Scientist: The target is a cupin domain-containing protein: MVIIEKLTDEQVNQKGIKNWPIWTKEASTFDWYYDSDEECLILEGEVDVKTDEGTYTIKAGDFVTFKKGLKCVWNVKKPIRKHYNFK

The starting minibinder is: GFPSMSDEAVKEVIEEIKQLIEDGDYEEGLEIFLLHSAAASNPDDMDLVQELMQLYKEILRKMQ

Modelled complex:
């Protein structure tokens, strides 16, 4: 349900990620549900995403896909800034 | 820290966007969403953030 990749600068440009909206979140813990796929590029911060499949540590530089139907808990360790796009 | 909004302020943005959607003013609704999106992600009630994201997705669908 959580796919973590590293993209090259060329891939970032080809996807148009710099035109995606920005989301920010202070250090906090909250429940989240994905009713659609979300792609995001983490620009700053660190979060542990707890799922039924395990806990994923996500950091600045990661490109992450959250799949539709995922129920999770976000534990933001360092304030997050990310580009995001829904599919 | 990042900018933040109270729950009440996020609710006002949600209602404004809902009205714009109802009126068919999708481009303006998107502009209002983008104007507030960074600060609107830090209310106490994260259900408000879920709702705001649903409105954004609805606007994108209507604008295709």
């Amino acid at each position: 349900m959580v796919i973590i990749e590293k993209l090259t600068d060329e891939q970032v440009n080809q996807k148009g990620i710099k035109n995606w909206p920005i989301w920010t979140k202070e250090a906090s813990t909250f429940d989240w549900y994905y009713d659609s796929d979300e792609e995001c590029l983490i620009l700053e911060g660190e979060v542990d995403v707890k799922t039924d499949e395990g806990t994923y540590t996500i950091k600045a530089g990661d490109f992450v896909t959250f799949k539709k139907g995922l129920k999770c808990v976000w534990n933001v360790k360092k304030p997050i800034r990310k580009h995001y796009n829904f599919k | 820290g990042f900018p933040s909004m109270s729950d009440e302020a996020v609710k006002e943005v949600i209602e404004e966007i809902k009205q714009l959607i109802e009126d068919g003013d999708y481009e303006e609704g998107l502009e209002i969403f983008l104007l507030h999106s960074a600060a609107a992600s830090n209310p106490d009630d994260m259900d408000l953030v879920q709702e705001l994201m649903q409105l954004y997705k609805e606007i994108l669908r209507k604008m295709q």

Colleague: All structures and binding effects here are computed, not measured.

Scientist: The first round is N42L. In binder helix 2, N42 rests against target K25 and hydrogen-bonds to E26's backbone. Is the variant predicted to outperform our template, the starting design?

Colleague: No, it underperforms. Leucine touches target W23 instead, and binder F2 and S41 lose some packing. Its side chain cannot hydrogen-bond, which probably contributes.

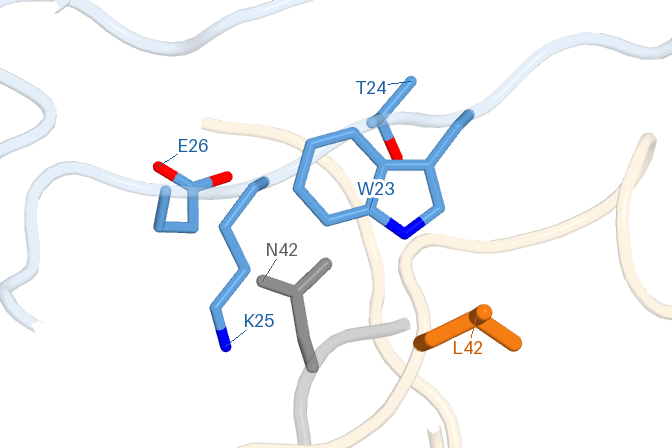
N42L near target W23, T24, K25 and E26, with the old side chain gray, the new orange and target residues blue. Only one of the repeated predictions is pictured each time, with dashes for its possible hydrogen bonds; some don't hold up in repeat predictions, and the text doesn't count them.

Scientist: Q50, in binder helix 3, lies against target W32 and hydrogen-bonds to Y33's backbone. Your verdict on Q50K: tighter, looser or the same?

Colleague: Looser, by prediction. Lysine keeps the W32 contact but loses the hydrogen bond, and contacts shift elsewhere. A positive charge may suit this spot poorly.

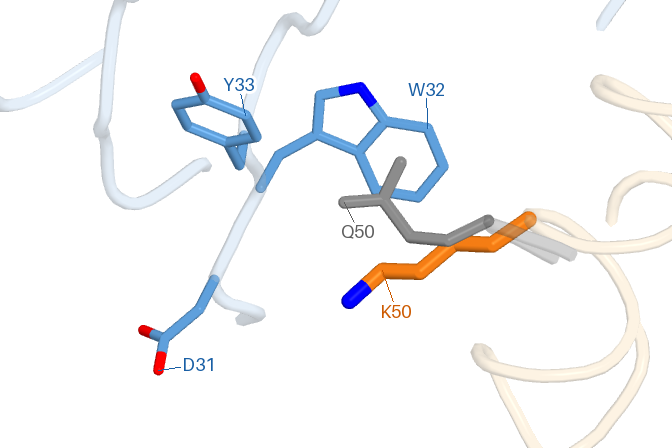
Q50K beside target D31, W32 and Y33.

Scientist: Q54, also in helix 3, hydrogen-bonds to target D35. Does Q54G help, hurt or do neither?

Colleague: It is predicted to be neutral, so the template stays. Glycine makes no lasting contact, suggesting that bond is dispensable.

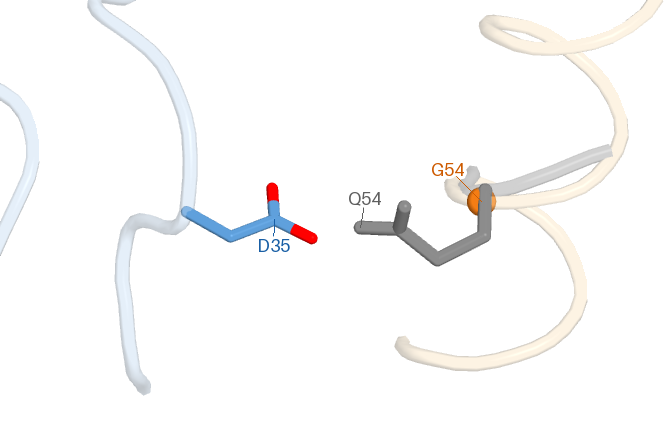
Q54G beside target D35.

Scientist: Binder S37, in helix 2, only grazes target I22. Is it correct that S37G beats the template?

Colleague: Yes, in the predictions, and it becomes the new template. Glycine has no stable target contact, while binder F2 gains target R81. Removing the side chain may let the helix settle better.

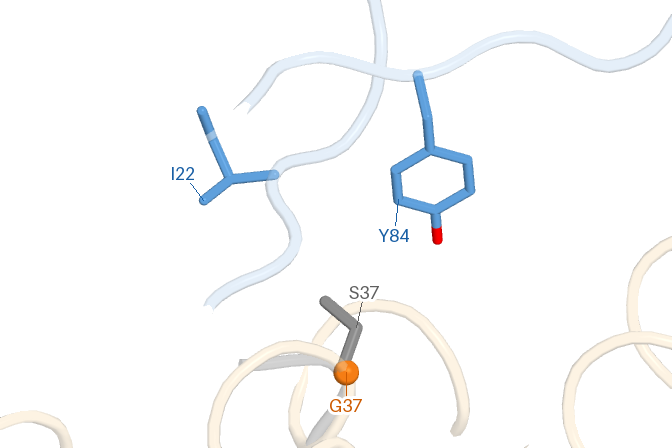
S37G near target I22 and Y84.

Scientist: Binder loop residue P43 hydrogen-bonds through its backbone to target K25. What's the verdict on P43I?

Colleague: Tighter predicted binding, so it joins the template. The backbone bond persists. Binder F2 trades target K25 for E44, and binder N42 loses a hydrogen bond to K25. Replacing rigid proline might relax the loop, but the contacts offer no clear explanation.

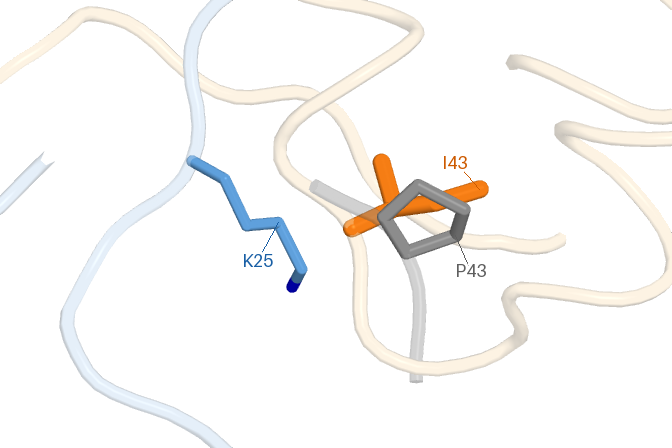
P43I beside target K25.

Scientist: Rate A38L. In helix 2, the alanine touches target I22, and its backbone hydrogen-bonds to T24.

Colleague: It hurts computed binding. Leucine reaches target I22, W23 and T24, but the backbone bond disappears, as does binder S41's bond to T24. The bulk probably displaces the helix from this strand.

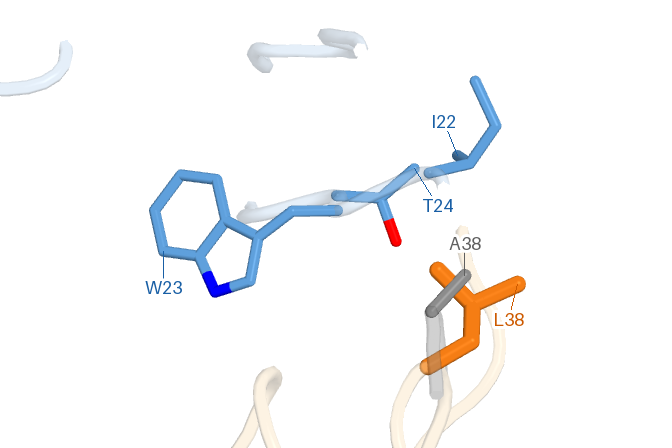
A38L beside target I22, W23 and T24.

Scientist: M46, in helix 3, sits against target K25, F30 and W32. Does M46V outperform the template?

Colleague: It is predicted to, and it is carried forward. Valine keeps both aromatic contacts. Binder S41 gains a backbone bond to target K25, and binder M53 moves from W32 to W23. A shorter hydrophobic side chain may let its neighbors seat better.

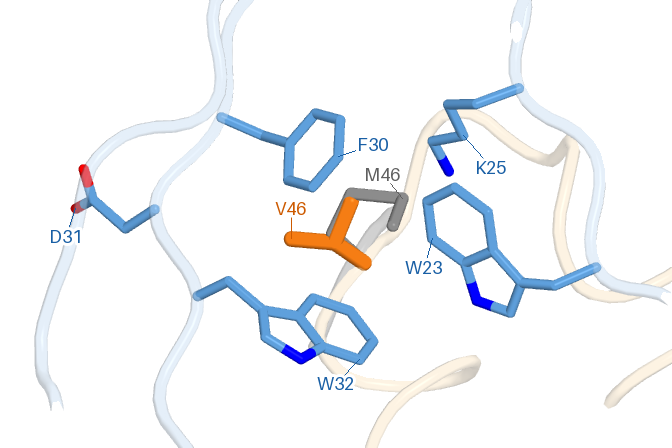
M46V near target K25, F30 and W32.

Scientist: Binder N42 now touches target T24 and K25, bonds backbone to backbone with T24, and hydrogen-bonds to E26's backbone. Is N42Y tighter, looser or the same?

Colleague: Far looser, as modelled. Tyrosine merely brushes T24, both bonds vanish, and binder F2 loses its bond to E26. Taken with leucine, this suggests the site needs a compact polar residue.

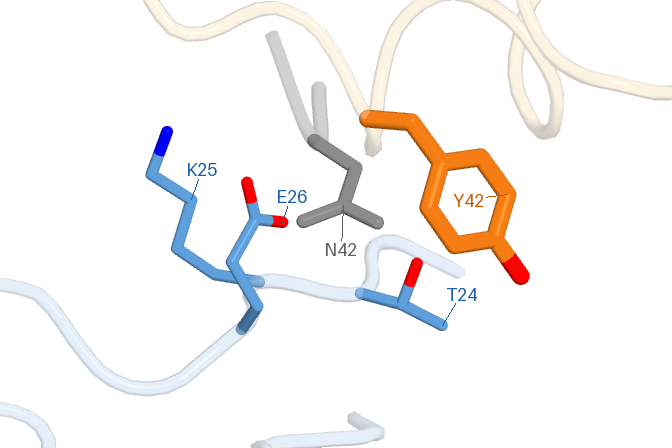
N42Y beside target T24, K25 and E26.

Scientist: How do you rate Q54K, replacing the glutamine that hydrogen-bonds to target D35?

Colleague: Neutral in the predictions, so glutamine stays. Despite its opposite charge, lysine hardly reaches D35. Again, this position seems to contribute little.

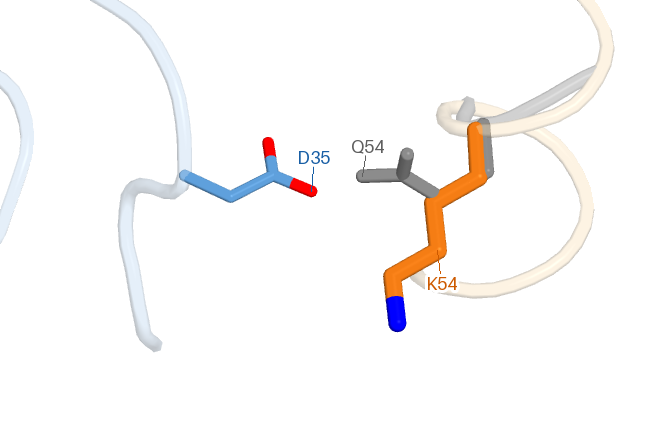
Q54K beside target D35.

Scientist: Binder Q50 now touches target W32 and Y33, still bonding to Y33's backbone. Is it fair to say Q50Y beats the template?

Colleague: No, predicted performance is on par, and it isn't kept. Tyrosine retains only W32. It loses the same bond as lysine, so that loss alone hardly explains Q50K. An aromatic ring may compensate against W32 where a charged chain cannot.

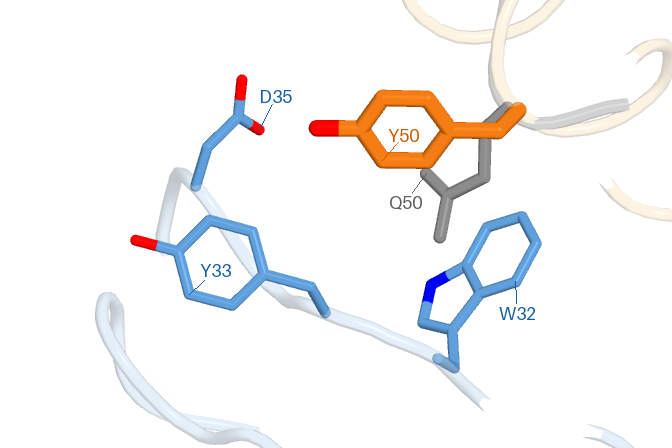
Q50Y near target W32, Y33 and D35.

Scientist: V49, in helix 3, leans on target W32. Give me a verdict on V49M.

Colleague: Much looser computed binding. Methionine touches target W23 and K25 as well as W32, but binder S41 loses its K25 bond and M53 loses W23. The longer chain probably crowds its neighbors.

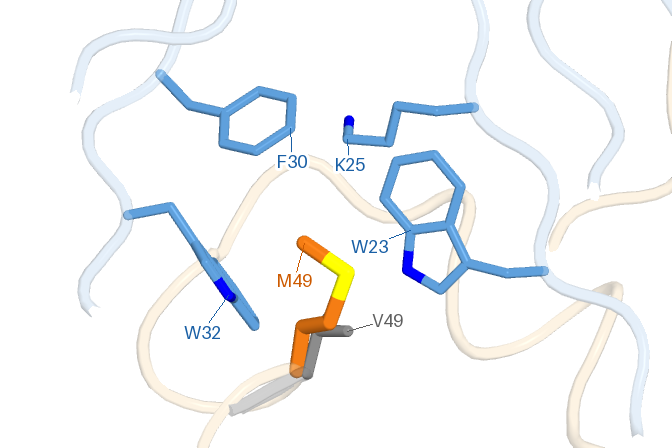
V49M near target W23, K25, F30 and W32.

Scientist: Y56, in helix 3, nestles against target P21, Y84 and F86. Is Y56K helpful, harmful or neutral?

Colleague: Very harmful, by prediction. The variant cannot be placed reliably, so its contacts are uncertain. Charged, flexible lysine is presumably a poor substitute for a ring on this hydrophobic patch.

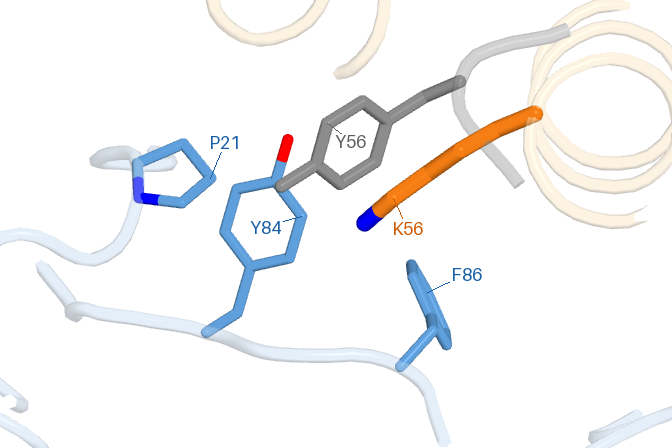
Y56K with target P21, Y84 and F86.

Scientist: Binder loop residue D45 has no persistent target contact. Does D45N do better than the template?

Colleague: No, they are predicted to be level, so aspartate stays. Asparagine doesn't engage the target either, and the charge appears unimportant.

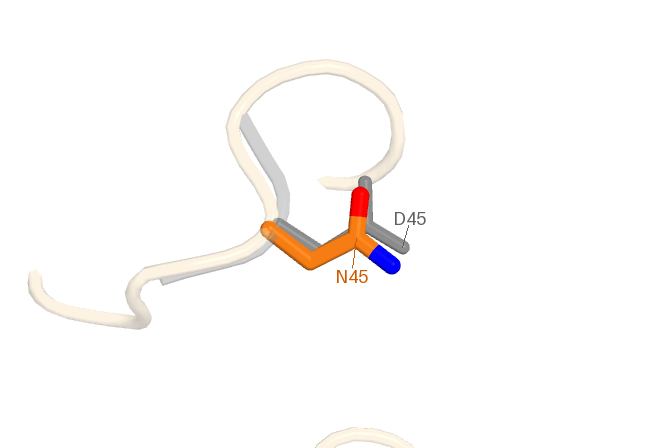
D45N, with no target residue close enough to draw.

Scientist: K57, in helix 3, forms a salt bridge with target D35, hydrogen-bonds to S36 and touches F86. Tighter, looser or unchanged with K57S?

Colleague: Far looser, as predicted. Serine keeps only F86, and binder Q54 also loses its D35 bond. Short and uncharged, serine likely cannot hold that target loop.

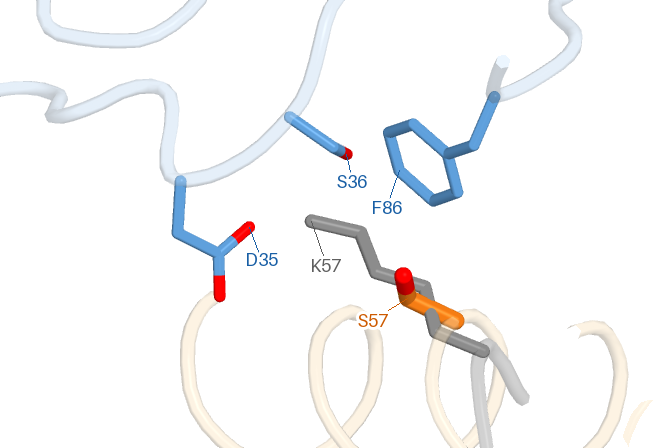
K57S near target D35, S36 and F86.

Scientist: Binder loop residue F2 touches target T24, E44, P79, I80 and R81, with a backbone bond to E26. How does F2I rate?

Colleague: It hurts predicted binding. Isoleucine keeps the bond and contacts T24, E26 and P79, but loses E44, I80 and R81. The broad ring apparently spans more of this surface.

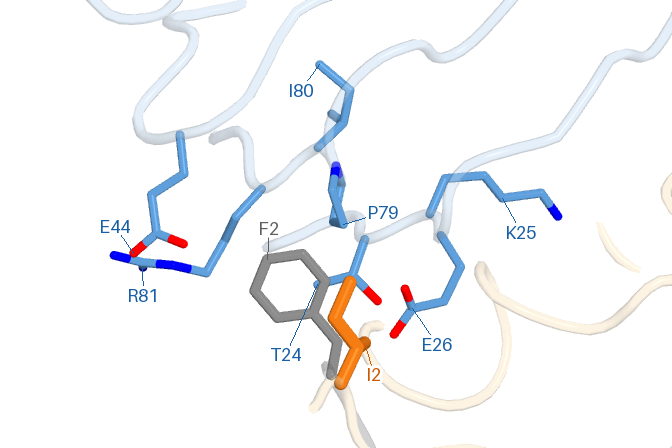
F2I near target T24, E26, E44, P79, I80 and R81.

Scientist: Binder A38 still touches target I22 and bonds through its backbone to T24. Would A38K outperform the template?

Colleague: No, it is predicted to fall far short. Lysine keeps both interactions and also lies against T24, while binder F2 loses E44 and M53 loses W23. Bulk may again be the trouble, perhaps worsened by charge, though these contacts don't fully explain so large a drop.

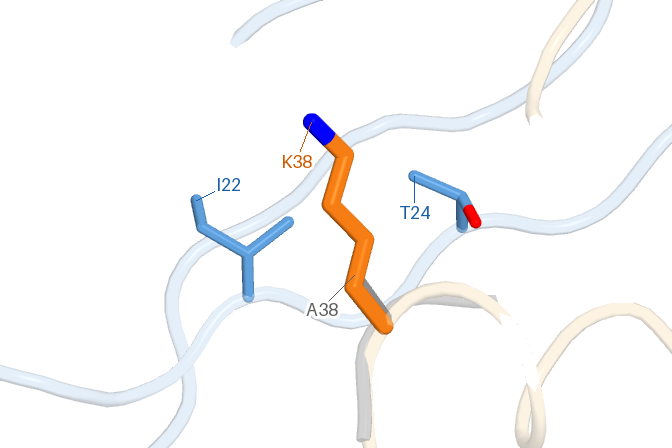
A38K beside target I22 and T24.

Scientist: Binder G37 just skims target I22. Your verdict on G37L?

Colleague: Much looser in the modelled complex. Leucine meets target W23 and Y84, but binder A38 loses I22 and F2 shifts off E44 and R81. Glycine beating both serine and leucine suggests there is little room here.

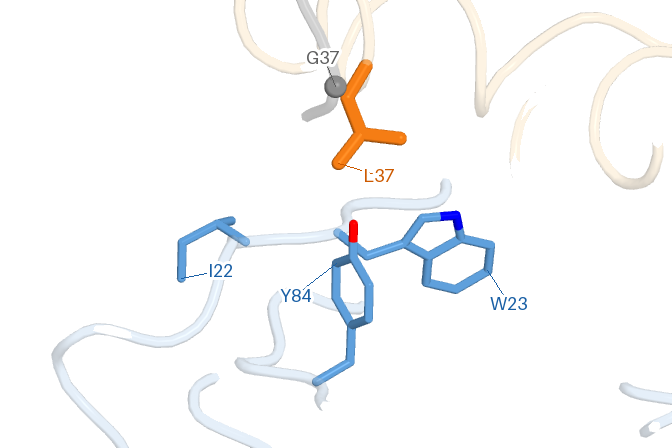
G37L near target I22, W23 and Y84.

Scientist: S41, in helix 2, touches target W23, hydrogen-bonds to T24's backbone and uses its own backbone to bond with K25. Rate S41Y.

Colleague: It hurts predicted binding greatly. Tyrosine makes only glancing contact with target W23, T24 and Y84. Both bonds go, along with binder N42's backbone bond to T24. The ring probably cannot fit where serine does.

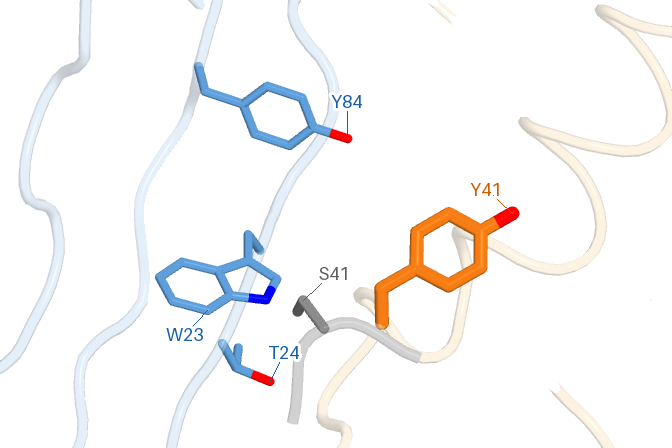
S41Y near target W23, T24 and Y84.

Scientist: Which design is best overall?

Colleague: S37G/P43I/M46V, with a confidently modelled interface and far better predicted binding than the start: GFPSMSDEAVKEVIEEIKQLIEDGDYEEGLEIFLLHGAAASNIDDVDLVQELMQLYKEILRKMQ

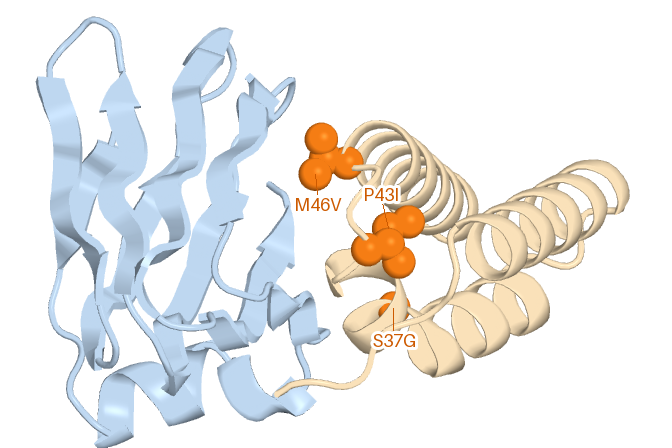
The final complex, with the target pale blue, the binder pale orange and S37G/P43I/M46V as orange spheres.

Scientist: So what does this target want from a binder?

Colleague: The predictions favor a close fit along target I22 to E26. That means tiny binder residues at 37 and 38, and compact hydrogen-bonding S41 and N42. Isoleucine is preferred to proline at 43, for unclear reasons.

They also favor short hydrophobic valines at binder 46 and 49 against target W32, aromatic F2 across target P79 to R81, and aromatic Y56 on target P21, Y84 and F86. Binder M53 covers target W23, Y84 and F86, though no mutation tests it. Position 57 appears to need a long, positive side chain facing target D35.

Binder positions 45 and 54 tolerate the substitutions tried, and 50 accepts tyrosine. The predictions argue against lysine at 38, 50 or 56, and against extra bulk at 37, 38, 41, 42 or 49, where a larger side chain may gain contacts of its own while costing its neighbors theirs.